Substitutions in a nanobody against a DUF2949 domain-containing protein

The target is a DUF2949 domain-containing protein from Cyanobacteriota, possibly one domain of it: MEFNSISTEFSQFLQQEIALSRDDLAVALNNRQSPGDPIPMLLWQYGLISRSQLQRIWDWLDAQIQFQFP

The starting nanobody, numbered sequentially: EVKLVESGGGLVQPGGSLRLSCAASGSISNYWFMGWYRQTPGKQRDLVADISSGGITFYGDSVKGRFTISRDNTKNTVYLQMNSLKPEDTAVYYCYGVRRDLRRYWGQGTQVTVSS

Structure prediction before any mutation:
Amino acid sequence: MEFNSISTEFSQFLQQEIALSRDDLAVALNNRQSPGDPIPMLLWQYGLISRSQLQRIWDWLDAQIQFQFP
Amino acid sequence: EVKLVESGGGLVQPGGSLRLSCAASGSISNYWFMGWYRQTPGKQRDLVADISSGGITFYGDSVKGRFTISRDNTKNTVYLQMNSLKPEDTAVYYCYGVRRDLRRYWGQGTQVTVSS
């Protein structure tokens, strides 16, 4: 993949817990307009995840932020 | 300086109505989603309703058909119209928003009490 722009942990979460296929994840990664485009919102915009799956992603991200320094 | 300010909570009889407002600091265009969660003592916060930046709405099953979420971009405000209120709707209602950094931001909460 040309852009290795998401962590291995996040990629594993998306594929294992959210059940995204590798191909669906690649759609979002390959269609970024800039490195800062948020992958969860691209997945949502492309219809690849539901509102409830987006909630689970936000919950996971909040847990990661809590372990990071401010 | 992210700030979400709720208003409109209070005491109401069963079958009554309330309208909650949430005023956001800065432009509401900075939010991917805005909406409301509620929490009763000893339980986790549950989604009540939210609305995406594109205007797509979502409702929890227990409020569908009774509550309506809307947004006013000119006032940077999101509204929750709550009709046909039941005692089970008694909770602290929290405004929330997801900004472009994907962080969820929360208001202070406003108490809604439905009791005869």
């Amino acid at each position: 993949m040309e852009f290795n722009s998401i962590s291995t942990e996040f990629s594993q979460f998306l594929q294992q817990e959210i059940a995204l296929s590798r191909d669906d994840l690649a759609v979002a990664l390959n269609n970024r307009q800039s490195p800062g485009d948020p992958i969860p919102m691209l997945l949502w915009q492309y219809g690849l995840i539901s509102r409830s799956q987006l909630q689970r992603i936000w919950d996971w991200l909040d847990a990661q932020i809590q372990f990071q320094f401010p | 300086e992210v700030k979400l300010v709720e208003s409109g909570g209070g005491l109401v009889q069963p079958g009554g109505s309330l309208r909650l407002s949430c005023a956001a600091s800065g432009s509401i265009s900075n939010y991917w989603f805005m909406g409301w969660y509620r929490q009763t003592p000893g339980k986790q916060r549950d989604l009540v309703a939210d609305i995406s930046s594109g205007g797509i709405t979502f409702y929890g099953d227990s409020v569908k058909g009774r509550f309506t979420i809307s947004r006013d971009n000119t006032k940077n405000t999101v509204y929750l119209q709550m009709n046909s209120l039941k005692p089970e709707d008694t909770a602290v209602y929290y405004c929330y928003g997801v900004r472009r950094d994907l962080r969820r931001y929360w208001g202070q909460g406003t108490q809604v009490t439905v009791s005869s």

All structures and binding effects described here are computed, and none has been measured.

Q: What does D50T, in the binder's CDR2, do to the starting design?

A: It is disfavored by the calculation. D50 forms a salt bridge with target R51, which neutral threonine cannot reproduce. The candidate has no reliable placement on the target, so blaming the lost charge is an inference.

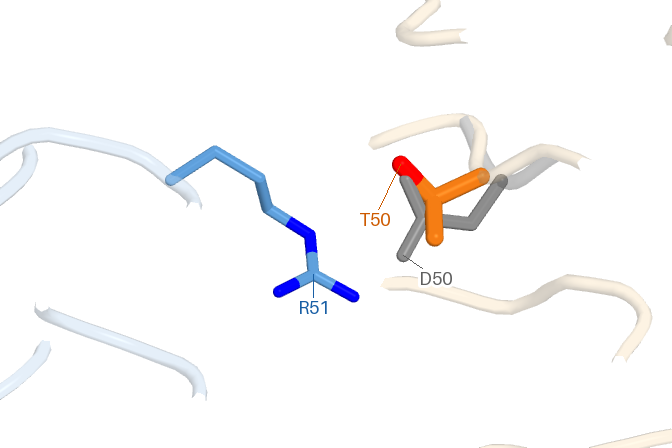
D50T overlaid on the earlier pose near target R51, with the old side chain gray, the new one orange and the target blue. These views use one predicted model apiece and draw its polar contacts as dashes; only those that persist from model to model count as bonds in the text.

Q: How does the smaller serine of D50S fare?

A: It too is inferior by the score, and its binding mode is uncertain. Serine lacks threonine's branching, which points to the missing carboxylate as the shared problem.

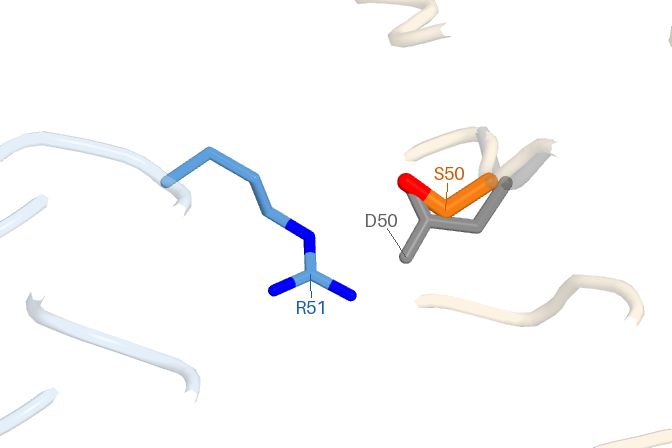
D50S overlaid on the earlier pose, beside target R51.

Q: What about Y96D, which puts an acid at the base of CDR3?

A: This is predicted to diminish binding. Y96 hydrogen-bonds to target R51. Aspartate could pair with arginine in principle, but it is much shorter than tyrosine and may not reach. No dependable structure settles the matter.

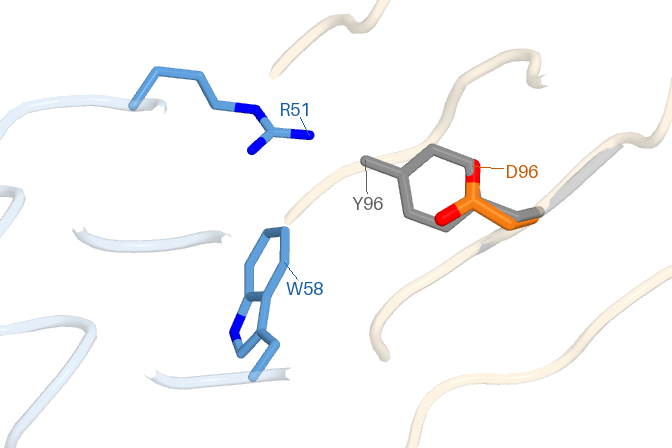
Y96D overlaid on the earlier pose, with target R51 and W58.

Q: Can lysine stand in for arginine in CDR3, as R104K?

A: The calculation disfavors it. R104 lies against target W58 and forms salt bridges with target D59 and D62. Lysine keeps the charge but lacks the flat guanidinium group, which suits both aromatic rings and carboxylates. That may be the cost, though the new contacts are unresolved.

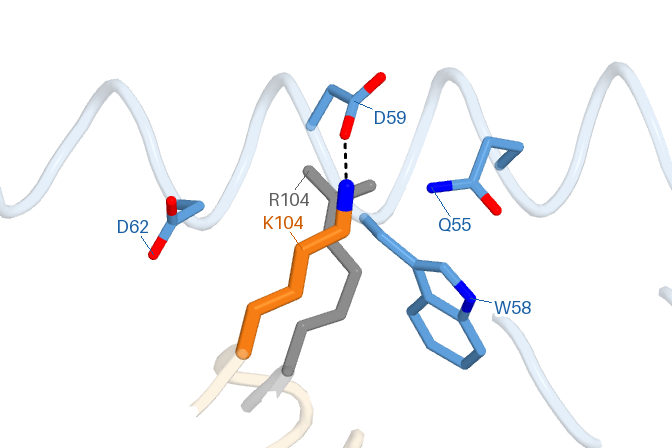
R104K with target Q55, W58, D59 and D62.

Q: And a hydrophobic residue there, R104V?

A: It is inferior by the score as well. The complex cannot be modelled with confidence, but valine offers the target's acids no charge and is probably too short to cover target W58.

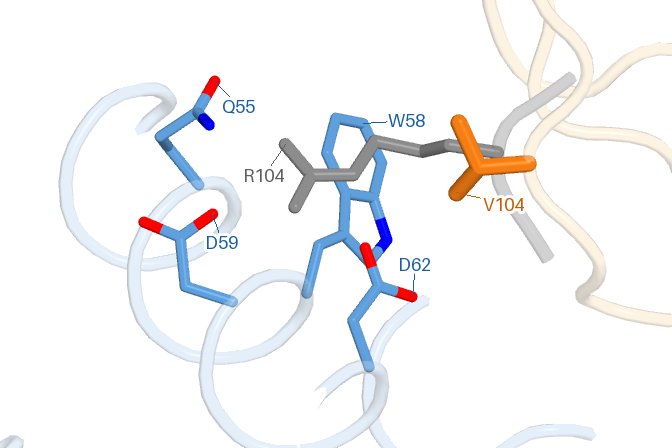
R104V overlaid on the earlier pose, with target Q55, W58, D59 and D62.

Q: What follows from changing CDR1 and CDR2 together, with W32F+F58D?

A: Predicted binding diminishes, and the arrangement becomes uncertain. In the starting design, W32 contacts target P38 and M41, while F58 rests against target W44 and R51. Aspartate gives up that aromatic surface, but the effects of the two substitutions cannot be separated.

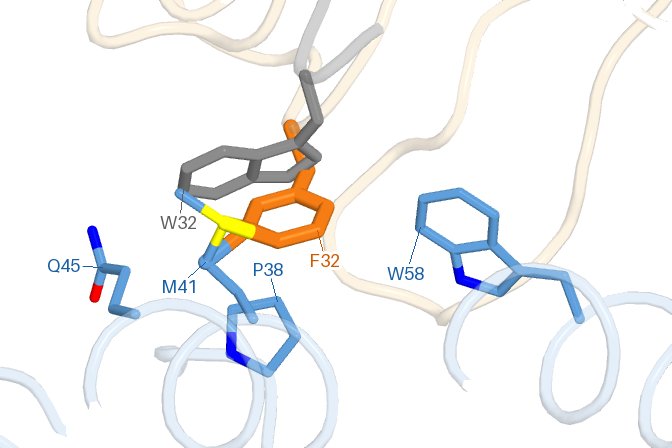
W32F with target P38, M41, Q45 and W58.

Q: Suppose two charged residues become rings, in D50Y+R104H?

A: The pair is disfavored by the calculation and yields no trustworthy complex. Tyrosine cannot keep the salt bridge to target R51, and mostly neutral histidine is unlikely to keep those to target D59 and D62. Either loss could be responsible.

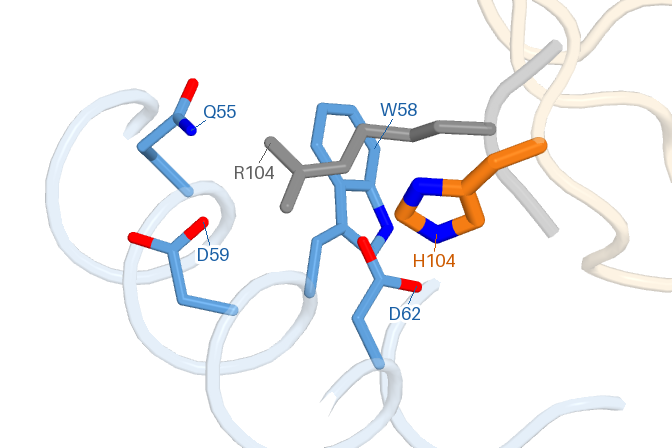
R104H overlaid on the earlier pose, with target Q55, W58, D59 and D62.

Q: Does a single added hydroxyl, F33Y in CDR1, matter?

A: Yes, it is predicted to diminish binding, so the starting design remains the current lead. F33 nestles among target M41, W44, R51, L54 and W58. A hydroxyl may lack room or a partner in this largely nonpolar patch, although where the tyrosine sits is unclear.

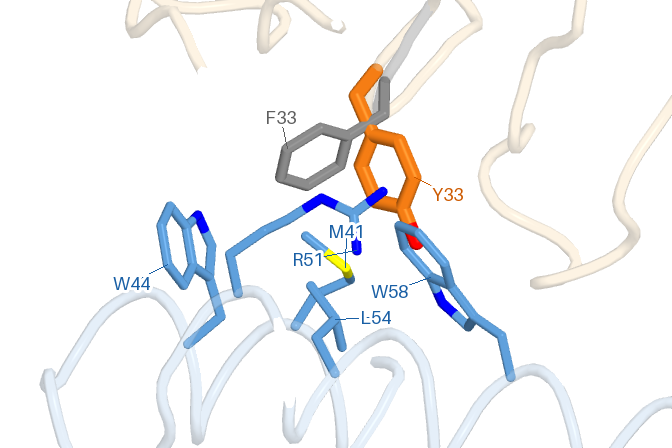
F33Y overlaid on the earlier pose, among target M41, W44, R51, L54 and W58.

Q: How does W32F+L102S, spanning CDR1 and CDR3, compare?

A: It is superior by the score and becomes the current lead. F32 keeps tryptophan's contacts with target P38 and M41. L102 touches target P38, P40, M41 and L61, whereas serine retains only P40. Meanwhile, binder Y96 trades its hydrogen bond to target R51 for packing against target W58.

Smaller side chains may let the loops settle differently, but the contacts do not clearly explain the gain, and neither substitution can take sole credit. Since W32F is acceptable here, suspicion in the earlier pair leans toward F58D.

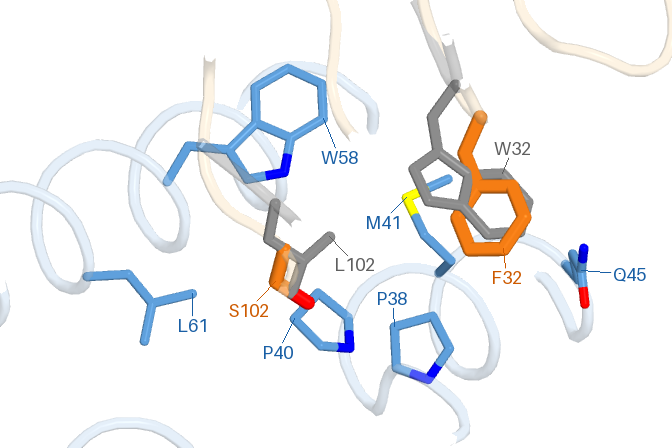
W32F+L102S with target P38, P40, M41, Q45, W58 and L61.

Q: What happens when V98A shortens a CDR3 side chain in this lead?

A: The calculation favors it, and it is carried forward. Alanine touches target W58 just as valine does. Binder F32 exchanges target P38 for W58, binder R100 picks up P38, and binder F33 loses target M41. A methyl group seems sufficient here, and the reduced bulk may let neighboring residues fit better.

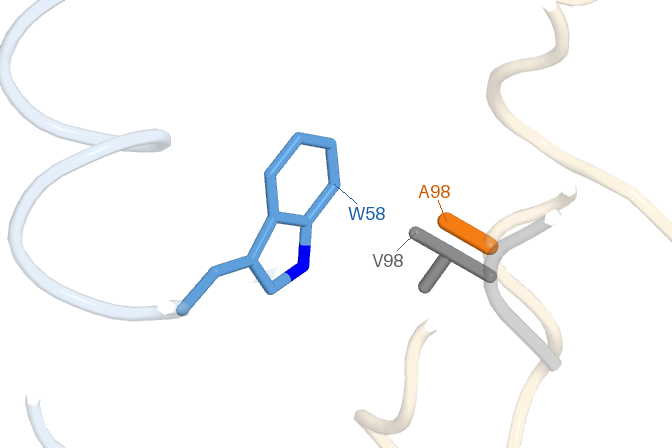
V98A beside target W58.

Q: What is the effect of R100K, further along CDR3?

A: Predicted binding is about the same, and the current lead keeps arginine. R100 forms a salt bridge with target D37 and contacts P38. Lysine lacks that bridge but touches target P38 and M41, while binder R103 loses contact with target I65. The changes may offset one another, or the bridge may contribute little.

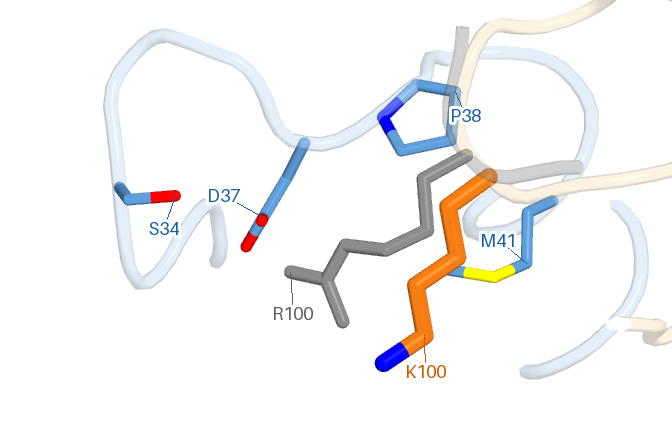
R100K with target S34, D37, P38 and M41.

Q: And the same exchange next door, R99K?

A: This is predicted to boost binding and joins the current lead. Arginine only grazes target P38, and lysine only grazes target M41, so the effect is probably indirect. Binder S102 gains a hydrogen bond to the backbone of target M41, and its own backbone bonds to target W58. Binder F32 now meets target Q45, while F32 and F33 both leave W58 and binder R100 loses its bridge to target D37. The new hydrogen bonds plausibly outweigh these losses.

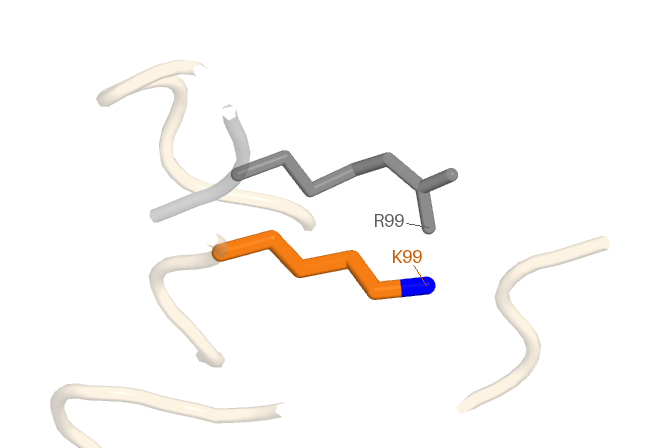
R99K, with no target residue close enough to be drawn.

Q: What if D101N neutralizes an acid in the same loop?

A: The candidate is inferior by the score and is set aside. D101 merely brushes target P38, whereas asparagine contacts target P38 and I39 and hydrogen-bonds to the I39 backbone. The binder shifts, with its F33 regaining target W58, its R104 regaining the bridge to target D59, and its F32 losing target Q45. These mostly added contacts do not explain the result, a reminder that a busier interface need not be a better one.

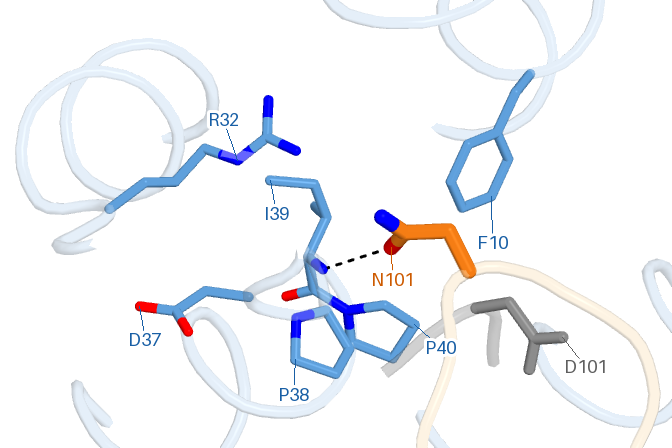
D101N, with the old binder overlaid on the new pose, near target D37, P38, I39 and P40.

Q: How does the current lead respond to a charge reversal in CDR2, D50K?

A: It is strongly disfavored by the calculation, and no credible placement emerges. The salt bridge to target R51 would give way to two positive charges side by side. Together with the threonine and serine results, this suggests that the position needs its negative charge.

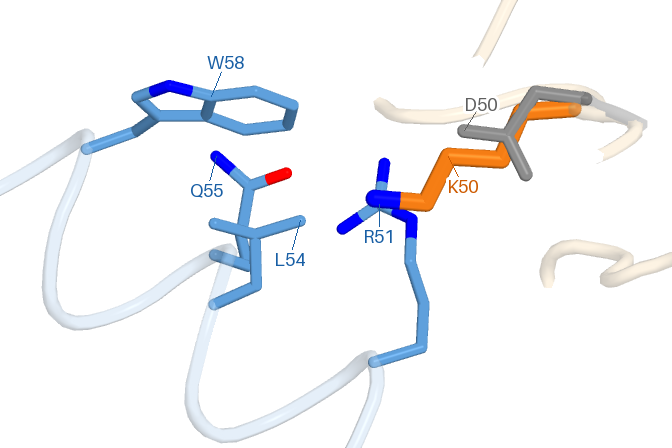
D50K overlaid on the earlier pose, with target R51, L54, Q55 and W58.

Q: What does glutamine do at the base of CDR3, in Y96Q?

A: It is predicted to diminish binding greatly. In the current lead, Y96 lies against target W58. Glutamine can form hydrogen bonds but offers no ring, and its position is undetermined. Since aspartate also fares poorly here, tyrosine's size and aromatic surface probably matter.

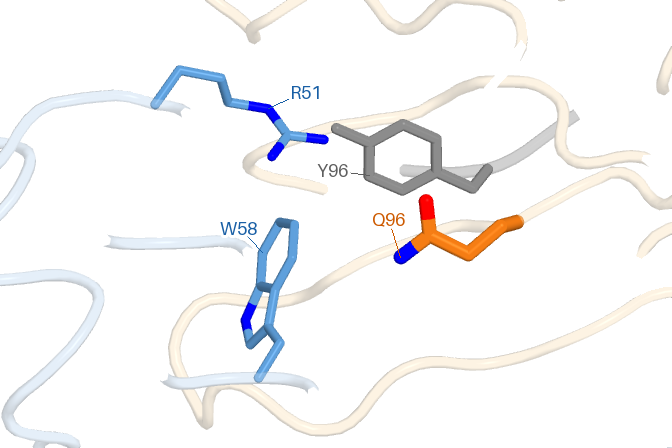
Y96Q with target R51 and W58.

Q: What comes of F58W+R104T, enlarging a CDR2 residue and shrinking one in CDR3?

A: The pair is far inferior by the score and is not kept. F58 contacts target W44 and R51, where tryptophan might be crowded. R104 contacts target W58 and pairs with D62, a salt bridge threonine cannot make. Other substitutions at 104 make R104T a likely contributor, but neither change is tested alone and the modelled geometry is unreliable.

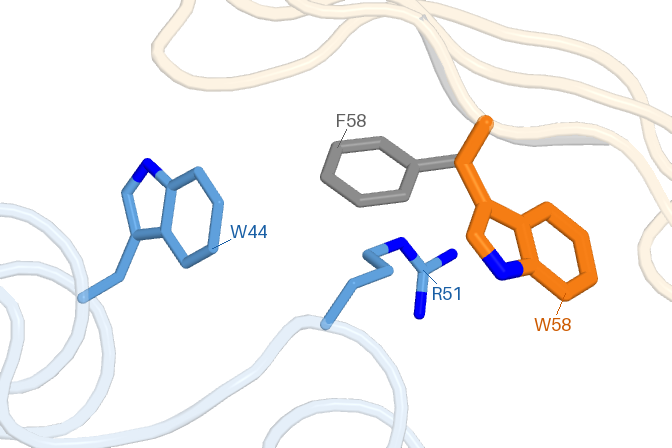
F58W overlaid on the earlier pose, with target W44 and R51.

The best design overall is W32F+V98A+R99K+L102S: EVKLVESGGGLVQPGGSLRLSCAASGSISNYFFMGWYRQTPGKQRDLVADISSGGITFYGDSVKGRFTISRDNTKNTVYLQMNSLKPEDTAVYYCYGAKRDSRRYWGQGTQVTVSS

It is far superior to the start by the score, and its interface is predicted with moderate confidence.

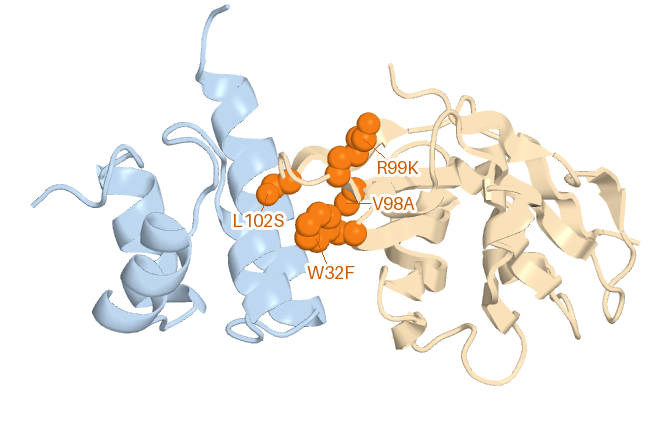
The whole final complex, with the target pale blue, the binder pale orange and the side chains that differ from the start as orange spheres.

For this target, the predictions favor aromatic packing against a mostly helical surface, flanked by complementary charges. They favor aspartate at binder position 50 for target R51, and arginine at 104 for target W58 and D62. Between them, binder F33 meets target M41, W44, R51 and L54, and binder Y96 meets W58. Binder F58 covers target W44 and R51, though it is never varied alone, and the binder's untested framework residue Y37 hydrogen-bonds to target R51 and Q55.

Around that core, the predictions prefer alanine at binder position 98, lysine at 99, and serine at 102 together with phenylalanine at 32. Position 100 accepts arginine or lysine, and 101 does better as aspartate than as asparagine. They argue against removing or reversing the charge at 50, adding a hydroxyl at 33, exchanging the ring at 96 for a smaller polar group, or replacing the arginine at 104, even with lysine.